A proline juts from the start of a helix on the target, a bacterial erythrocyte membrane binding protein, and the starting nanobody gathered its CDR1 and CDR2 side chains around it. All structures and binding changes here were computed, not measured.

Target sequence: MNQAIQSVTSTENALNGDANLQRAKTEATQAIDNLTHLNTPQKTALKQQVNAAQRVSGVTDLKNSATSLNNAMDQLKQANC

Starting nanobody: EVQLVESGGGLVQAGGSLRLSCAASGFIDDILLTDWYRQAPGKQRVVVASIISNGGTEYSNSVKGRFTISRDNAKNTVYLQMNSLKPEDTAVYYCAAFIRARGRYIPPYYWGQGTQVTVSS

Computed backbone of the complex, before any changes:
């Protein structure tokens, strides 16, 4: 009986992990769409990588990479002289 | 290690054509996006053409209809065909790309060295 309870708990933790991943993907996709210095192909490539990620940490790293690229594109506009 | 190598730049008469190549080398799983930039003297470096892995493209208004970006997946190479060249197309042309490399979890954005294109009148 106690062993069955632990098995159910492990299954619930796995399902919650998938929900956390999907929430992170949705948030990252929205963040990428809101970036203002990337063109459509750049955003699409980043979002495809987000959708393929298998861990929340990977989604977070992709969102940070997208922000860094957006800042670099902004800096190229400012530094081009 | 992944490297981008540009080629095909040079001197050309107005109205002429050049084809730039951006070849990726190393252990590459996928090229997710390639951008072509140019920087004329005293001007901002700007994107002129982009291509994503599914074949979608975008061009700046200044090159639309004259430049064509394409890719050869077997060679890991992206091309910029530049037709009807004008003196204002004179610039250093850079390629840059998101490349998924073996052993890398997050694909970095790589830059090429640049290749000079000079269009004489």
């Amino acid at each position: 009986m106690n062993q069955a309870i632990q098995s159910v708990t492990s299954t619930e933790n796995a399902l919650n992990g998938d929900a956390n991943l999907q929430r992170a993907k949705t948030e990252a996709t929205q963040a990428i769409d809101n970036l203002t210095h990337l063109n459509t192909p750049q955003k699409t490539a980043l979002k495809q990588q987000v959708n393929a990620a298998q861990r929340v940490s990977g989604v977070t790293d992709l969102k940070n990479s997208a922000t860094s690229l957006n800042n670099a594109m902004d800096q190229l506009k400012q530094a081009n002289c | 290690e992944v490297q981008l190598v540009e080629s095909g730049g040079g001197l050309v008469q107005a109205g002429g054509s050049l084809r730039l190549s951006c070849a990726a080398s190393g252990f590459i799983d996928d090229i997710l996006l390639t951008d072509w930039y140019r920087q004329a003297p005293g001007k901002q470096r700007v994107v002129v053409a982009s291509i994503i892995s599914n074949g979608g493209t975008e061009y700046s208004n200044s090159v639309k209809g004259r430049f064509t970006i394409s890719r050869d997946n077997a060679k890991n190479t992206v091309y910029l065909q530049m037709n009807s060249l004008k003196p204002e197309d004179t610039a250093v042309y850079y390629c840059a790309a998101f490349i998924r490399a073996r052993g890398r979890y997050i694909p970095p954005y790589y830059w090429g060295q640049g290749t000079q294109v000079t269009v004489s009148s």

Numbering runs sequentially along each chain, not by an antibody scheme. That proline, Pro41, met binder residues Leu33, Ser50, Ile52 and Glu58. CDR3 lay across the target's helices around Leu46, Leu62 and Leu69, while the framework reached target Leu76 and Asn80.

## Mutant 1

Ser50Tyr/Phe98Tyr was expected to weaken the complex. Binder Ser50 had hydrogen-bonded to target Asn39 beside Pro41, and binder Phe98 had rested against target Leu46 and Leu69. No reliable pose emerged. Crowding near the proline or a hydroxyl among the leucines may have been responsible.

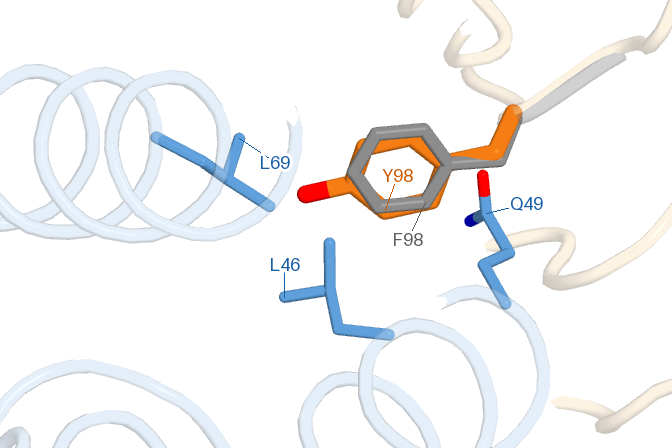
Phe98Tyr overlaid on the earlier pose, with the old side chain gray, the new one orange, and target Leu46, Gln49 and Leu69 blue. Each close-up shows one of several predicted models, with close polar atoms joined by dashes; some don't hold up in repeat predictions, and the text doesn't count them.

## Mutant 2

Judged against the running best, still the starting design, Phe98Arg/Tyr105Arg/Pro107Ser diminished predicted binding. The original side chains had touched target Leu46 and Leu69, Gly58, and Gln49, respectively. The mutant could not be placed confidently, though a charge would plausibly suit those leucines poorly.

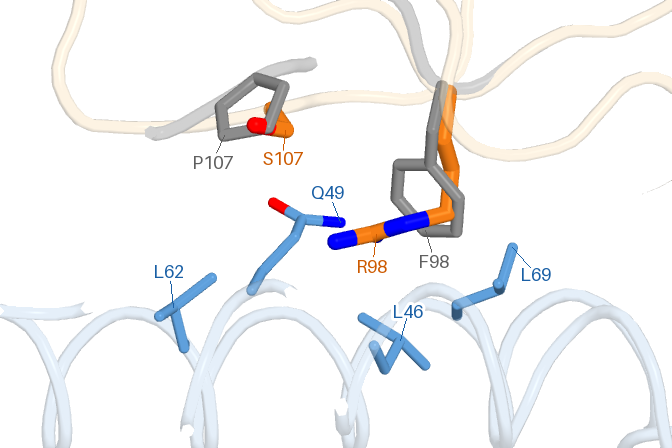
Phe98Arg/Pro107Ser overlaid on the earlier pose, near target Leu46, Gln49 and Leu69.

## Mutant 3

Phe98Asn/Pro107Ala/Tyr109Asp reduced modelled binding. Binder Phe98 and Tyr109 had both covered target Leu69, with binder Pro107 against target Gln49. The new contacts were uncertain, but small polar replacements probably offered the leucine little cover.

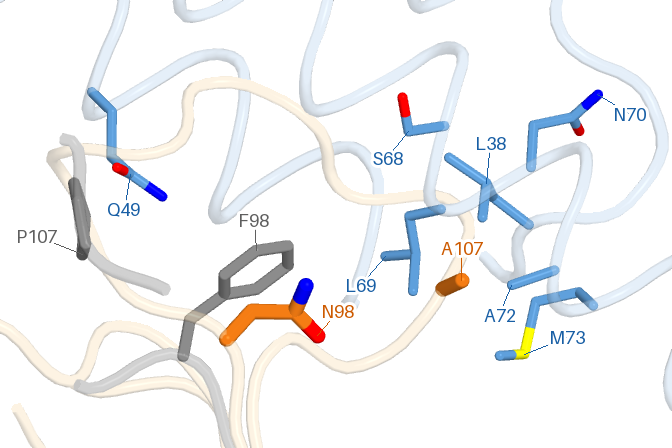
Phe98Asn/Pro107Ala overlaid on the earlier pose, near target Gln49, Leu69 and Met73.

## Mutant 4

Leu32Tyr/Phe98Leu/Tyr109Val made for a worse predicted binder. Binder Leu32 had leaned on target Gln49, and both replaced aromatics on target Leu69. Keeping these positions broadly hydrophobic was not enough, and without a dependable pose no single edit could be blamed.

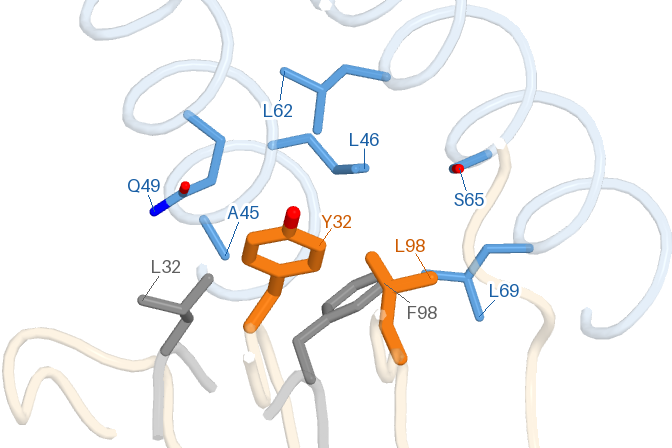
Leu32Tyr/Phe98Leu beside target Leu46, Gln49 and Leu69.

## Mutant 5

Asn54Tyr/Glu58His/Tyr105Lys was predicted to loosen the complex. The old residues had grazed target Gln48 and contacted Pro41 and Gly58, respectively. The edits added ring bulk to CDR2 and made the binder more positive, but the unresolved interface left the cause open.

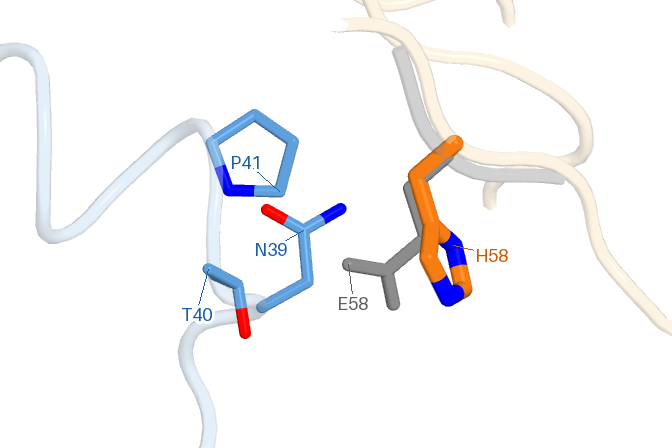
Glu58His overlaid on the earlier pose, near target Asn39, Thr40 and Pro41.

## Mutant 6

Compared with the running best, Ile52Ala/Ile106Gly gave diminished computed binding. Binder Ile52 had sat against target Pro41 and Thr44, and binder Ile106 against target Asp61 and Leu62. Both edits removed branched hydrocarbon, and no convincing pose remained to suggest which removal mattered.

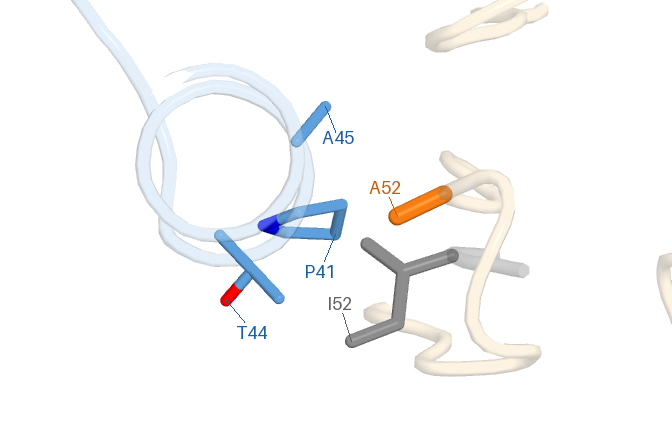
Ile52Ala beside target Pro41, Thr44 and Ala45.

## Mutant 7

Leu32Gln/Ser50Gly/Asn54Ser lowered predicted binding. It put a polar group where leucine had met target Gln49, removed the hydroxyl bonded to target Asn39, and shortened a side chain near target Gln48. Its placement was uncertain, and the starting design remained the running best.

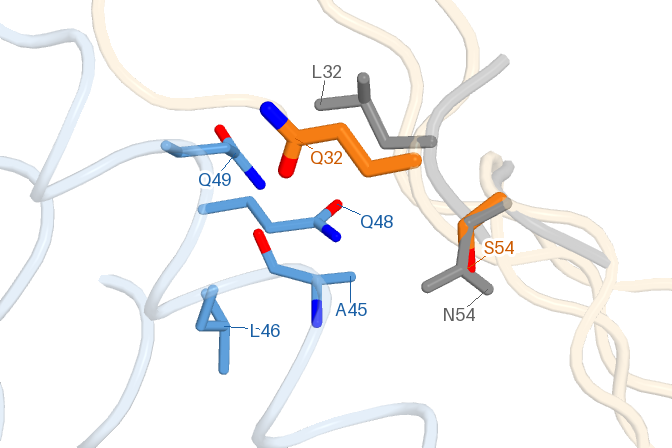
Leu32Gln/Asn54Ser overlaid on the earlier pose, near target Gln48 and Gln49.

## Mutant 8

Asp29Ser/Ile106Gly/Pro108Leu made for a far better predicted binder, and all three edits were carried forward. Binder positions 29 and 108 had no persistent target contact before or after. Gly106 only brushed target Asp61 and Ser65, giving up the isoleucine's packing.

The gains appeared elsewhere. Binder Arg100 formed a hydrogen bond to target Gln49, binder Phe98 reached target Ser65, and binder Tyr105 moved from target Gly58 to Asp61. Meanwhile, binder Tyr37 left target Met73, and binder Ser50 lost its bond to target Asn39. Adding glycine and removing proline both free the backbone, so CDR3 may have settled more comfortably, although no edit was isolated.

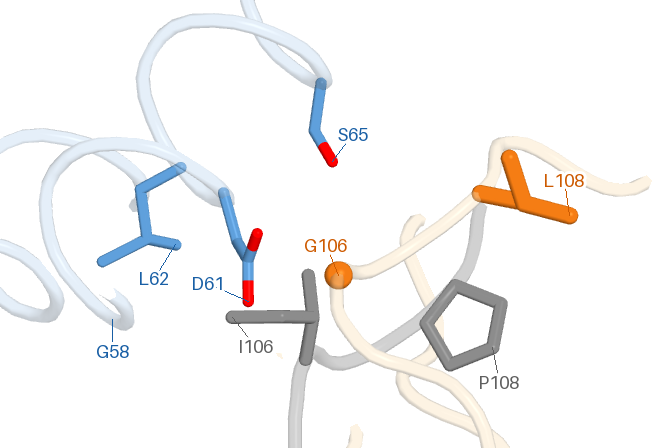
Ile106Gly/Pro108Leu with target Gly58, Asp61, Leu62 and Ser65.

## Mutant 9

Ile52Asn/Glu58Phe/Phe98Leu was expected to weaken the complex greatly relative to the new running best. Binder Ile52 had covered target Pro41, Thr44 and Ala45, with binder Glu58 also on the proline and Phe98 on the target's leucines. No trustworthy pose emerged. A polar amide at 52 may have suited that largely nonpolar patch poorly.

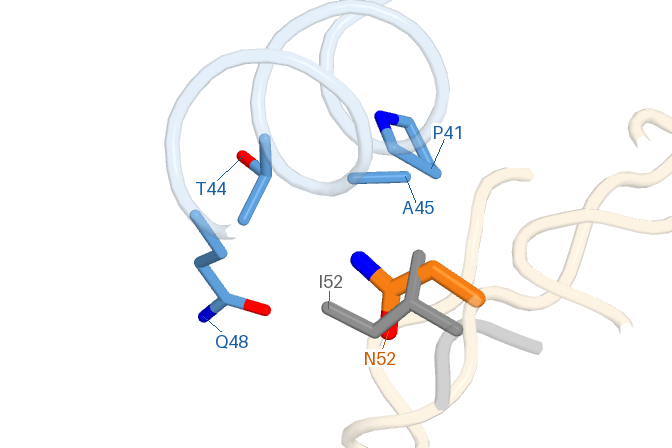
Ile52Asn beside target Pro41, Thr44 and Ala45.

## Mutant 10

Judged against the running best, Asp30Lys/Gly106Gln diminished modelled binding. Binder position 30 skimmed target Gln49 with either charge. Unlike glycine, binder Gln106 pressed against target Asp61 and hydrogen-bonded to Ser65. These added contacts did not explain the decline, which might have reflected lost backbone freedom or the charge reversal.

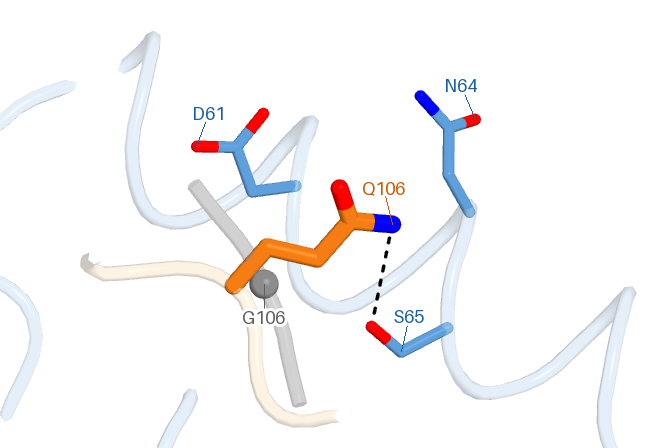
Gly106Gln beside target Asp61, Asn64 and Ser65.

## Mutant 11

Ser50Leu/Asn54Arg/Tyr109Met sharply reduced predicted binding. Larger side chains replaced those beside target Pro41 and Gln48, while a flexible chain replaced the ring on target Leu69 and Met73. With no reliable pose, crowding and lost ring packing were only possibilities.

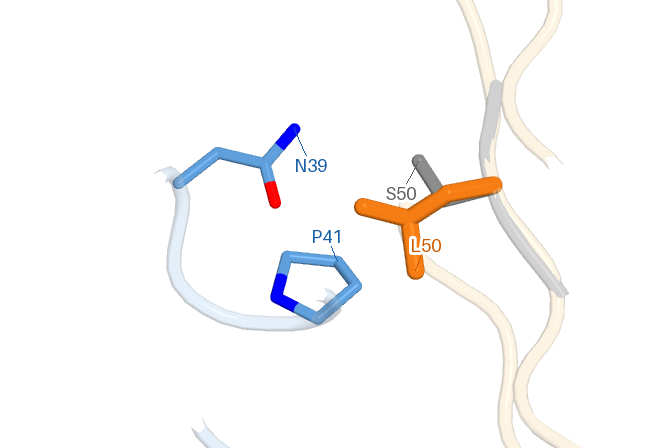
Ser50Leu overlaid on the earlier pose, near target Asn39 and Pro41.

## Mutant 12

Glu58Phe/Phe98Tyr/Tyr109Leu made for a much worse predicted binder. Binder Glu58 had flanked target Pro41, while the two aromatics had spanned target Leu46, Ser65, Leu69 and Met73. The new arrangement was uncertain, but changing both rings may have spoiled their shared fit around that Leu69.

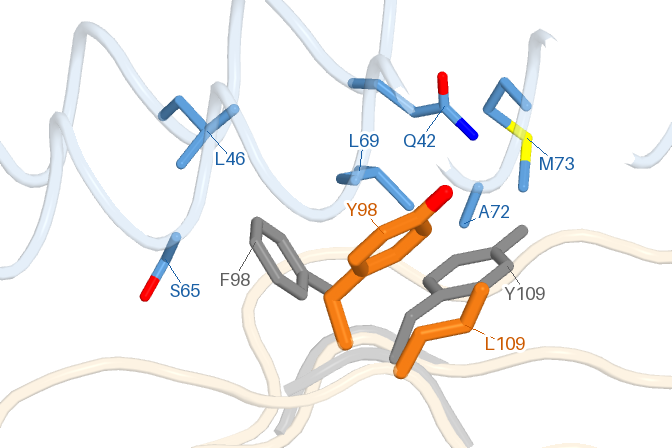
Phe98Tyr/Tyr109Leu overlaid on the earlier pose, near target Leu46, Leu69 and Met73.

## Mutant 13

Ile52Ser/Tyr109Asn was expected to weaken the complex severely. Small polar residues replaced the side chains covering the target's Pro41 patch and its Leu69 and Met73. The mutant found no clear placement, plausibly because it shed nonpolar packing at both sites.

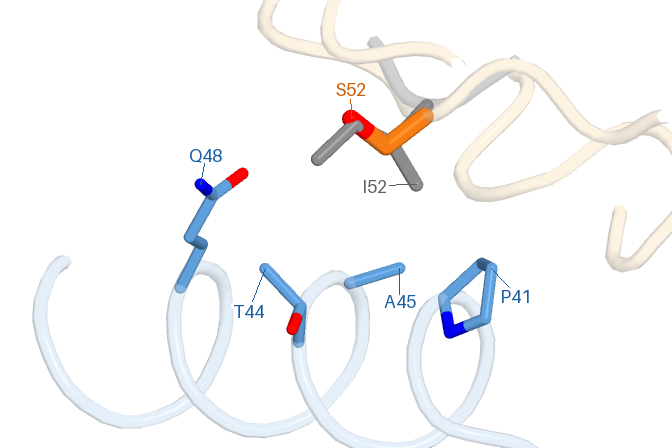
Ile52Ser overlaid on the earlier pose, near target Pro41, Thr44 and Ala45.

## Mutant 14

Against the running best, Arg100Tyr/Gly106Asn/Tyr109Gln gave greatly diminished computed binding. It removed the arginine bonded to target Gln49, the glycine near target Asp61, and the ring on target Leu69 and Met73. Any of these could have mattered, and the new contacts could not be established.

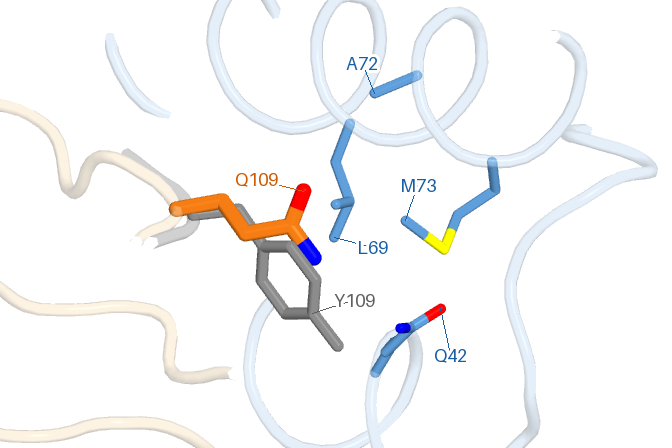
Tyr109Gln overlaid on the earlier pose, near target Leu69 and Met73.

## Mutant 15

Ser53Asn/Tyr109Trp reduced predicted binding. Binder Trp109 still covered target Leu69 and Met73, binder position 53 shifted its glancing touch from target Gln48 to Gln49, and binder Asp35 gained a hydrogen bond to target Asn39. The contacts did not account for the loss.

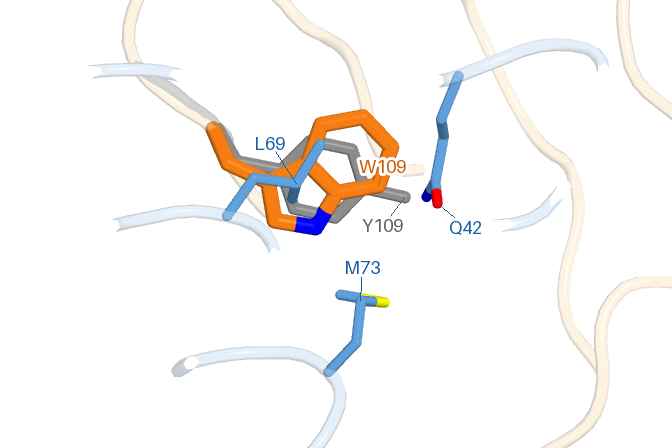
Tyr109Trp beside target Gln42, Leu69 and Met73.

## Mutant 16

Phe98Leu/Tyr105Pro made for a better predicted binder, and both edits were kept. Binder Leu98 held on to target Leu46 but gave up Ser65 and Leu69, while binder Pro105 only grazed target Asp61, where tyrosine had packed. Thinner contacts did not explain the gain, though proline may have steadied a useful loop shape. Phe98Leu had also appeared in mutants 4 and 9, a reminder that a losing combination does not condemn each edit.

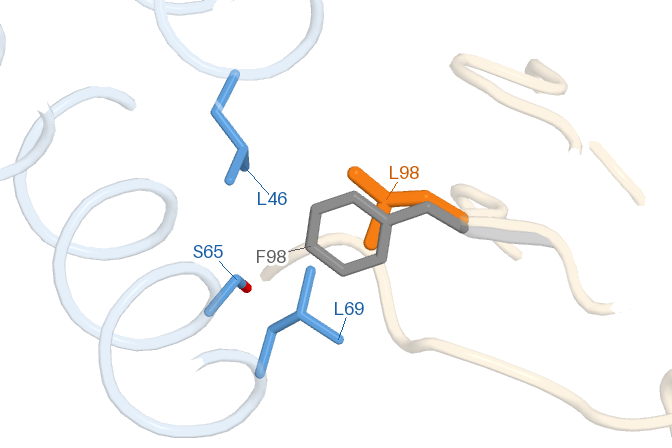
Phe98Leu beside target Leu46, Ser65 and Leu69.

## The overall best

Mutant 16 was the overall best, carrying Asp29Ser/Phe98Leu/Tyr105Pro/Ile106Gly/Pro108Leu. It was predicted to bind far better than the start, with a confidently modelled interface.

Final sequence: EVQLVESGGGLVQAGGSLRLSCAASGFISDILLTDWYRQAPGKQRVVVASIISNGGTEYSNSVKGRFTISRDNAKNTVYLQMNSLKPEDTAVYYCAALIRARGRPGPLYYWGQGTQVTVSS

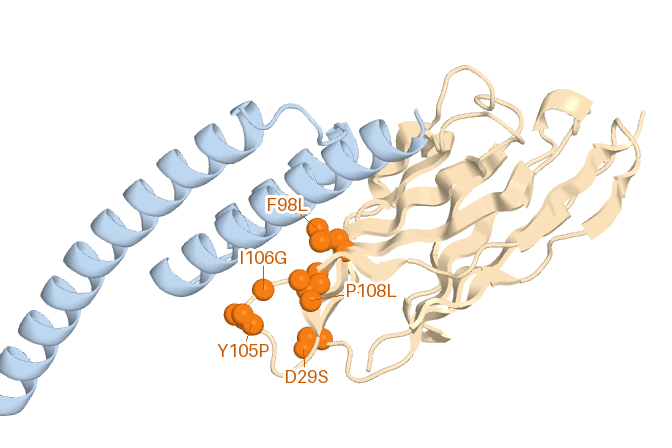
The final complex, with the target pale blue, the binder pale orange and side chains that differ from the start as orange spheres.

## What this target wants

The predictions favored nonpolar cover on two patches: binder Ile52 over target Pro41, Thr44 and Ala45, and binder Leu98 and Tyr109 over target Leu46, Leu69 and Met73. Polar partners served the target's glutamines, with binder Asp35 bonding to target Gln42 and binder Arg100 to target Gln49. Framework Tyr37, Gln44, Arg45 and Trp111 held the target's Leu76 to Asn80 stretch, although neither they nor Asp35 were varied.

In CDR3, loop shape seemed to matter more than bulk. The favored combination had Pro105, Gly106 and Leu108, with binder Pro107 lying on target Leu62 and bonding through its backbone to target Ser65.

The predictions discouraged polar or charged replacements at binder position 98, smaller residues at 52, and the substitutions tried for Ser50, Glu58 and Tyr109. Every mutant combined edits, so these preferences remain inferences about individual positions.